Design review of a minibinder against a Kribbella DUF4180 domain-containing protein

Target sequence: MTDQVVKYGGHVVVAVSPDGPPIKTDQDVVDLIASHYYDEVEWFALPVERLDDAFFGLSSRIAGDIVQRFVMYGHQLAIVGDISHHLADSSNLRAFVDEANRGRQVWFLPDLTTLTERLSA

Starting binder, 71 residues: DEERRKKIEEIYEKMKKIIPGRAAKFFTLAALEDLELAKKVGERLLKYVKDEEDRKKLEEYVEEVKKIYEQ

The two are predicted to dock like this:
């Protein structure tokens, strides 16, 4: 599978392929963004399959670092997929996700359809 | 450093003429953060720029950033 570039209500979204190695370092983020520089991307929709469990452990700081890199480079990020088992294990993650979903830097959503509905509203 | 920021922003305006605006912004934000990140981003962008003259200009702009940091 390859990344898909899609437009939803005037927003350009890259639906990142679930196939491939974990996205976890600055280099990984730079590579992803650079591979789509012709596409004028607003949102990256990153499936949970491309993230290690460590991403969801807030003590690792991986989530914050990755989100910061996307935001710094002018992109919004959607983490797409089922994270219910991570949420069950961590009240800090639940609070982080609730706060993130009220903002516009990163959204944690169950699927790509939910993202498209929020962008169309 | 204000003078460094101004010089990097001048490079941004030149880059917008040869690559898409978001890509030029991407490089500019990296360059405002630090030299190593600018080099990393420049290297990755060169992988995707196919026009030989545009690649040459992009390489020159990366070199200009290096010189700014050496001052």
């Amino acid at each position: 599978m390859t990344d898909q570039v899609v437009k939803y209500g005037g927003h350009v979204v890259v639906a990142v392929s679930p196939d491939g190695p974990p996205i976890k370092t600055d280099q990984d983020v730079v590579d992803l963004i650079a591979s789509h520089y012709y596409d004028e991307v607003e949102w990256f929709a990153l499936p949970v399959e491309r993230l290690d469990d460590a991403f969801f452990g807030l003590s690792s700081r991986i989530a914050g670092d990755i989100v910061q890199r996307f935001v710094m480079y002018g992109h919004q990020l959607a983490i797409v997929g089922d994270i219910s088992h991570h949420l069950a294990d961590s009240s800090n993650l639940r609070a982080f996700v609730d706060e993130a979903n009220r903002g516009r830097q990163v959204w944690f959503l169950p699927d790509l359809t939910t993202l498209t509905e929020r962008l169309s509203a | 450093d204000e003078e460094r920021r101004k010089k990097i922003e001048e490079i941004y305006e030149k880059m917008k003429k040869i690559i898409p605006g978001r890509a030029a912004k991407f490089f500019t934000l990296a360059a405002l953060e630090d030299l190593e990140l600018a080099k990393k981003v420049g290297e990755r962008l060169l992988k995707y720029v196919k026009d030989e003259e545009d690649r040459k200009k992009l390489e020159e702009y990366v070199e200009e950033v290096k010189k700014i940091y050496e001052q």

The site spans a helical stretch of the target from Asp26 to Ser35, a loop from Tyr37 to Glu42, and the segment from Arg69 to His75. Every structure and binding outcome here is computed rather than measured. Each mutant is compared with the parent sequence, the best design so far. The first parent is the starting binder, which the model cannot place reliably on the target.

G21E, in binder helix 2, is predicted to behave as a binder equivalent to the parent sequence. Neither version has a settled pose, so the added acid has no identifiable partner, and Gly21 stays.

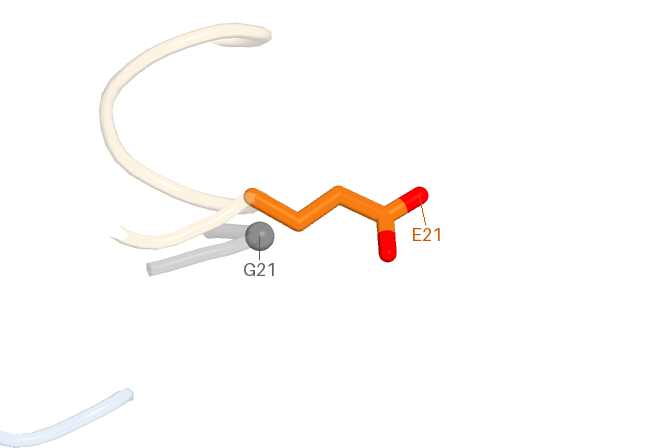
G21E with no target residue near enough to draw; close-ups show old side chains in gray, new ones in orange and target residues in blue. Here and below, any dashes link polar atoms that lie close in one sampled model; the discussion ignores those that don't recur across predictions.

All told, the L29M mutant is expected to bind no differently. The flexible methionine in helix 2 reaches target Met72, but that brings no clear gain, and Leu29 stays.

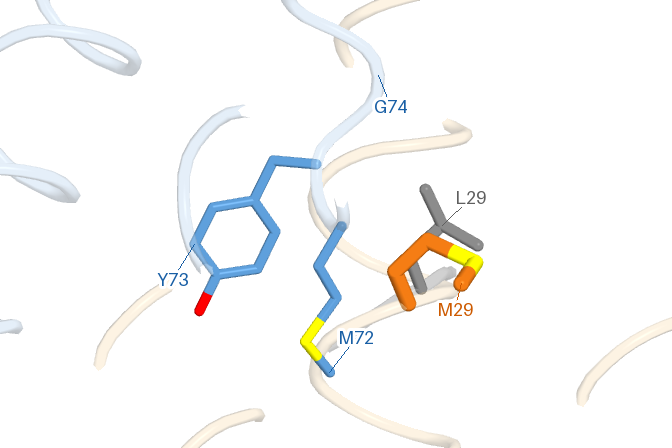
L29M with target Met72, Tyr73 and Gly74.

For R22V+L45N, the interface is predicted to bind worse. The mutant removes a positive charge from helix 2 and makes a hydrophobic position in helix 3 polar. With no dependable pose before or after, contacts cannot explain the loss.

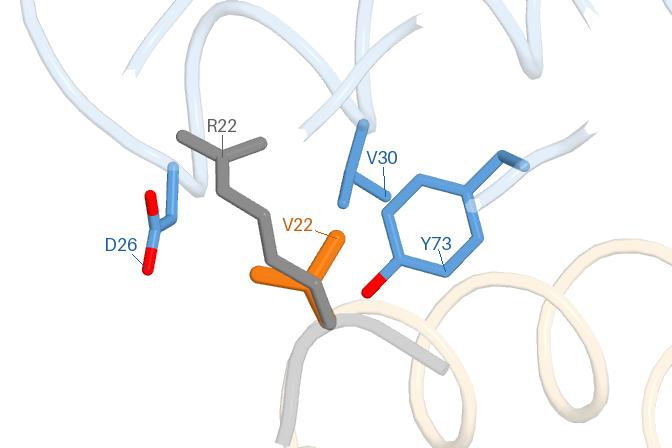
R22V with target Asp26, Val30 and Tyr73, the old binder laid onto the new pose.

Per the model, R22L+Y48Q probably lowers affinity. The binder gives up the same arginine and an aromatic ring in helix 3, and its placement remains uncertain. Neither change can be blamed separately, and neither is kept.

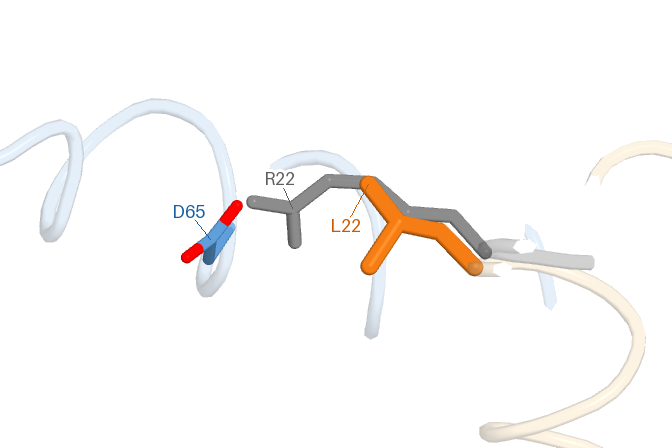
R22L with target Asp65, the old binder laid onto the new pose.

V49I renders the binder more potent in the prediction. A defined pose emerges, with Ile49, in the loop after helix 3, resting against target Tyr37. Its extra carbon plausibly gives it better reach toward the ring. This mutant becomes the parent sequence.

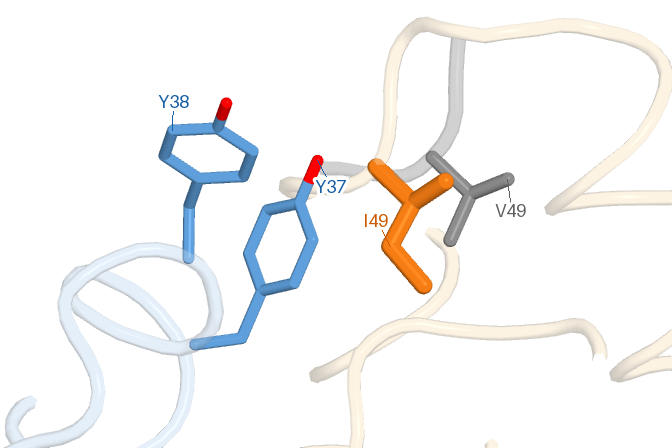
V49I with target Tyr37 and Tyr38.

L29I+A30R+Y48R strongly disfavors binding in the model, and the pose becomes unreliable. In the parent sequence, Leu29 lies against target Tyr73 and Ala30 grazes it. Binder Tyr48 hydrogen-bonds to target Asp31 and covers Ala34, Ser35 and Tyr37. Long, charged arginines may suit these largely nonpolar contacts poorly, though no change is tested alone.

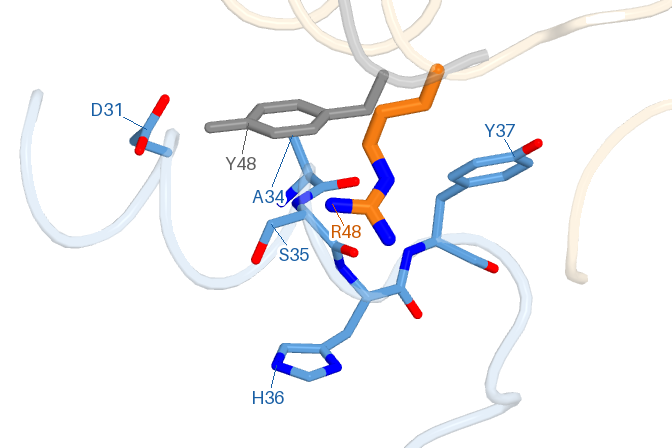
Y48R with target Asp31 and Ala34 through Tyr37, the mutant laid onto the earlier design's pose.

R22K+I49V+K66L behaves as a compromised binder in the prediction, again without a settled pose. It undoes the helpful Ile49 and replaces Arg22, which lies along target Glu40 and hydrogen-bonds to the backbone of target Val41 and Gly74. Either could account for the loss. Binder Lys66, in helix 4, has no steady target contact to lose.

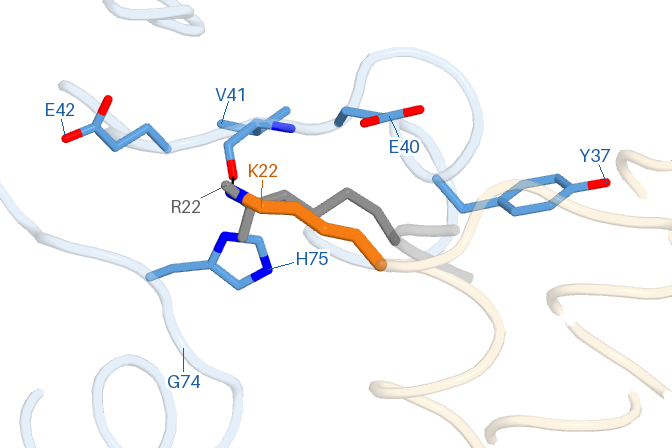
R22K with target Tyr37, Glu40, Val41, Glu42, Gly74 and His75.

All told, F26M+K40Q+R44S is predicted to bind far more strongly. Binder Met26 keeps the phenylalanine's contacts with target Val30, Ile33 and Tyr73 but leaves Ala34. In helix 3, Gln40 trades a salt bridge with target Asp26 for a hydrogen bond to Gln27. Ser44 replaces a salt bridge to target Asp31 with hydrogen bonds to Gln27 and Asp31. Binder Ala30 also takes over from Leu29 against target Tyr73. Smaller or more pliable side chains may let the helices seat better, but the credit is shared, and all three changes carry forward.

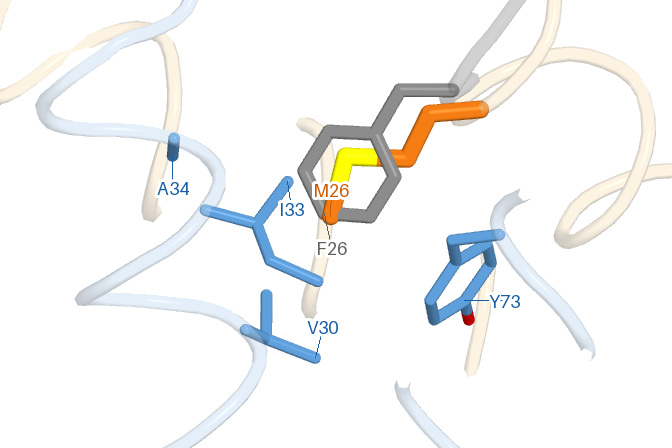
F26M with target Val30, Ile33, Ala34 and Tyr73.

For M26H+A30L+S44M, the modelled interface binds far worse, and no reliable pose survives. Histidine brings polarity to the hydrophobic patch of target Val30, Ile33 and Tyr73. Leucine adds bulk beside that tyrosine, and methionine cannot reproduce the serine's hydrogen bonds. Any of these could be responsible.

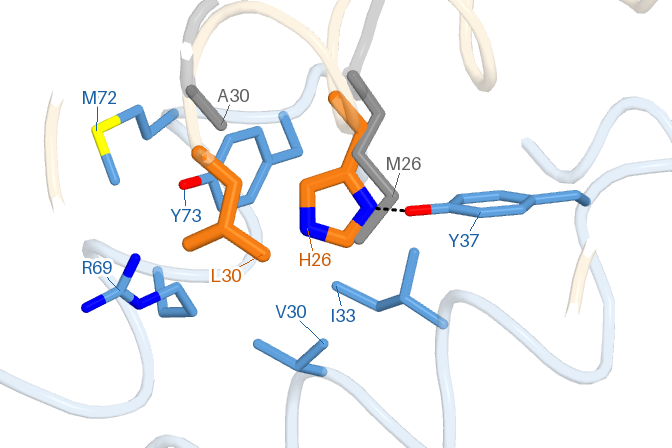
M26H+A30L with target Val30, Ile33, Tyr37, Arg69, Met72 and Tyr73.

Per the model, L29A+L37D probably boosts affinity. Binder Leu29 only brushes target Met72, whereas Ala29 sits against Tyr73. In helix 3, Leu37 is only loosely near target Arg69, Met72 and Tyr73, while Asp37 forms a salt bridge with Arg69. Binder Arg22 also gains contact with target Glu42. Two underused leucines seem to give way to a closer fit and a matched charge, and the pair enters the parent sequence.

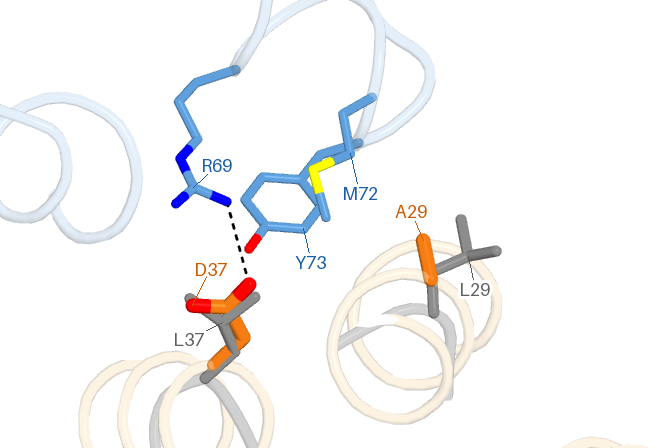
L29A+L37D with target Arg69, Met72 and Tyr73.

R22L renders the binder much less potent in the prediction. Leucine still touches target Glu40, but the arginine's hydrogen bonds to Glu40, Val41 and Gly74 vanish, as does its contact with Glu42. Binder Ile19 also leaves target Tyr37, while Pro20 and Gly21 leave Glu40. Because this change stands alone, it is good evidence that Arg22 anchors the neighboring loop, probably through its positive charge and hydrogen-bond donors.

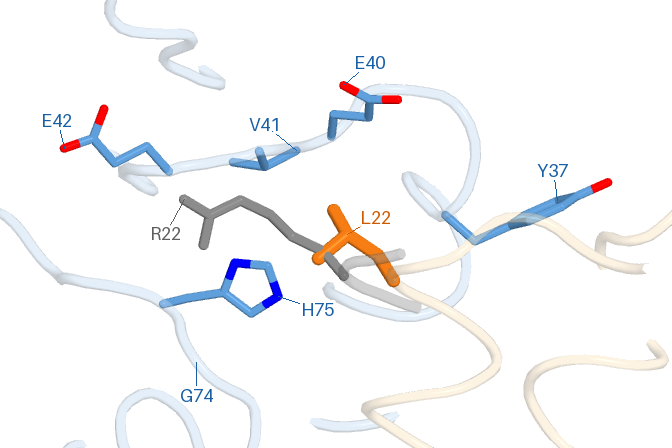
R22L with target Tyr37, Glu40, Val41, Glu42, Gly74 and His75.

K47L+Y48E, in helix 3, heavily disfavors predicted binding. Leucine forfeits the salt bridge from binder Lys47 to target Asp31. Glu48 still meets target Ala34, Ser35 and Tyr37, but offers an acid in place of a broad ring on an already acidic surface. Contacts from binder residues 19 to 21 also drop away, suggesting that the disturbance spreads.

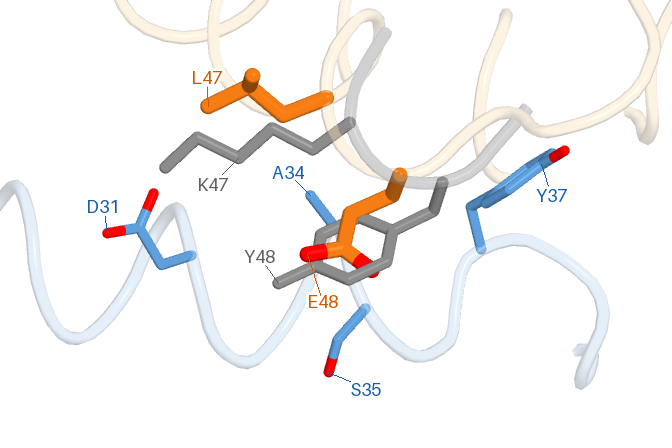
K47L+Y48E with target Asp31, Ala34, Ser35 and Tyr37.

I19T+P20V+I49Q is modelled as a badly compromised binder. Thr19 only skims target Tyr37, and Gln49 hydrogen-bonds to it instead of packing against it. Val20 keeps the proline's contacts with target Tyr37, Tyr38 and Glu40 but lacks its rigidity. Binder Arg22 loses its backbone hydrogen bond to target Glu40 and its contact with Glu42. The likely reading is that these loops need hydrophobic bulk, a fixed shape, or both.

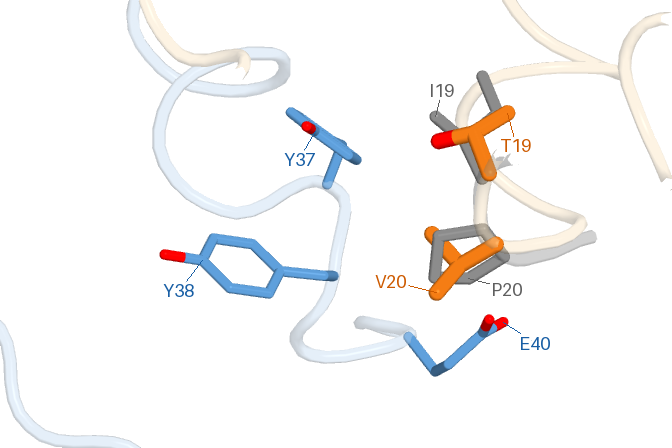
I19T+P20V with target Tyr37, Tyr38 and Glu40.

All told, A29D+Q40L+Y48S is expected to bind far more weakly. Binder Asp29 leaves target Tyr73 and hardly reaches Met72. Leu40 touches target Asp26, Gln27 and Val30 but cannot keep the hydrogen bond to Gln27. Ser48 bonds to the backbone of target Ala34 and Ser35, yet offers much less surface than tyrosine. The new contacts apparently fail to compensate, and binder residues 20 to 22 loosen their hold on target Glu40.

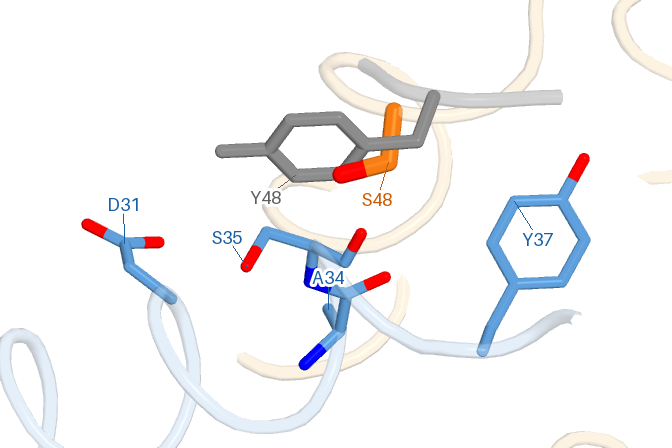
Y48S with target Asp31, Ala34, Ser35 and Tyr37.

For D37A+S44N, the computed interface binds far worse. Binder Ala37 loses the salt bridge to target Arg69, although binder Glu33 picks one up. Asn44 keeps the hydrogen bond to target Gln27 but only presses against Asp31. The substitute salt bridge may be inferior, or asparagine may fit less well than serine; this mutant cannot distinguish the two.

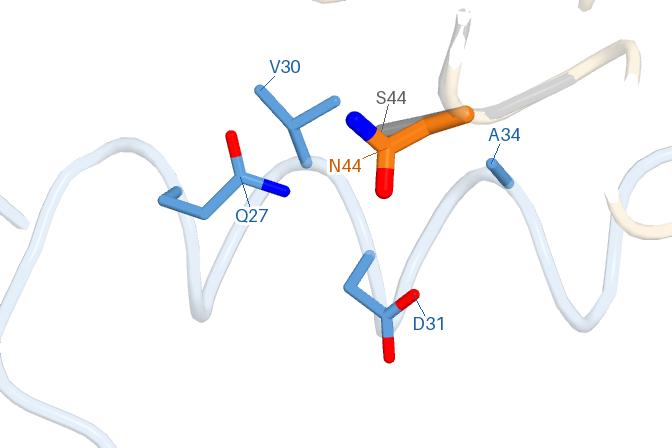
S44N with target Gln27, Val30, Asp31 and Ala34.

Per the model, I19G+R22K+S44I probably lowers affinity sharply. Binder Gly19 has no side chain to offer target Tyr37, and Ile44 touches target Gln27 and Asp31 without hydrogen-bonding. Lys22 turns toward target Tyr37 and His75, abandoning the arginine's network, which suggests that charge alone cannot maintain it. New contacts from binder Ala29 to target Met72 and binder Lys50 to target Tyr38 do not rescue the mutant.

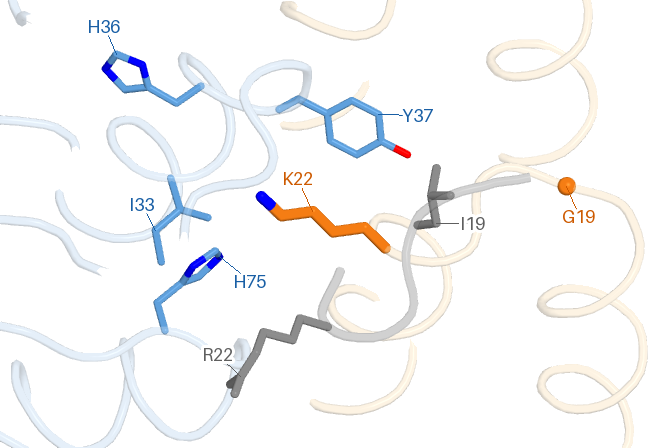
I19G+R22K with target Ile33, His36, Tyr37 and His75, the old binder laid onto the new pose.

The best design overall is F26M+L29A+L37D+K40Q+R44S+V49I. It is predicted to bind far better than the start, with a confidently modelled interface.

Final sequence: DEERRKKIEEIYEKMKKIIPGRAAKMFTAAALEDLEDAKQVGESLLKYIKDEEDRKKLEEYVEEVKKIYEQ

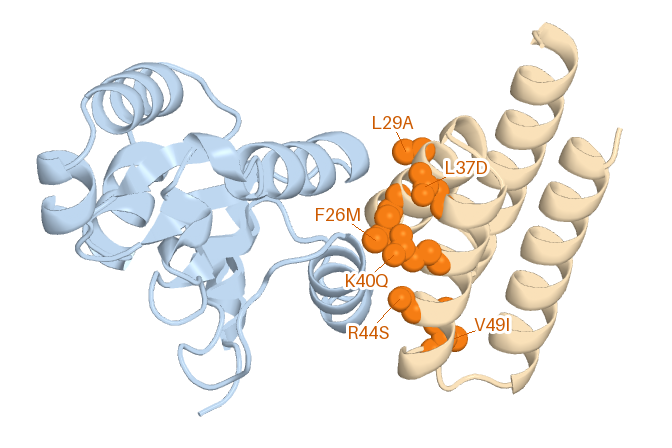
The whole final complex, target in pale blue and binder in pale orange, with side chains that differ from the start as orange spheres.

The predictions favor a binder that covers this target's two hydrophobic patches and pairs with the polar groups around them. Target Tyr37 is surrounded by binder Ile19, Pro20, Ala23, Leu45, Tyr48 and Ile49. The patch at target Val30, Ile33 and Tyr73 takes flexible Met26, supported by the binder's small Ala29 and Ala30 and its Val41. At the edges, the model favors Arg22 against the target's Glu40 loop and Gly74, an acid at binder position 37 for target Arg69, and Lys47 for target Asp31. Facing target Gln27 and Asp31, it favors neutral hydrogen bonders, the binder's Gln40 and Ser44.

Only Arg22 and Ile49 are supported by single changes; the other preferences are inferred from combined mutants and modelled contacts. On that evidence, the predictions argue against replacing binder Arg22 or Tyr48, making positions 19, 26, 29 or 49 polar, enlarging Ala30 or Ser44, or removing the charges at 37 and 47.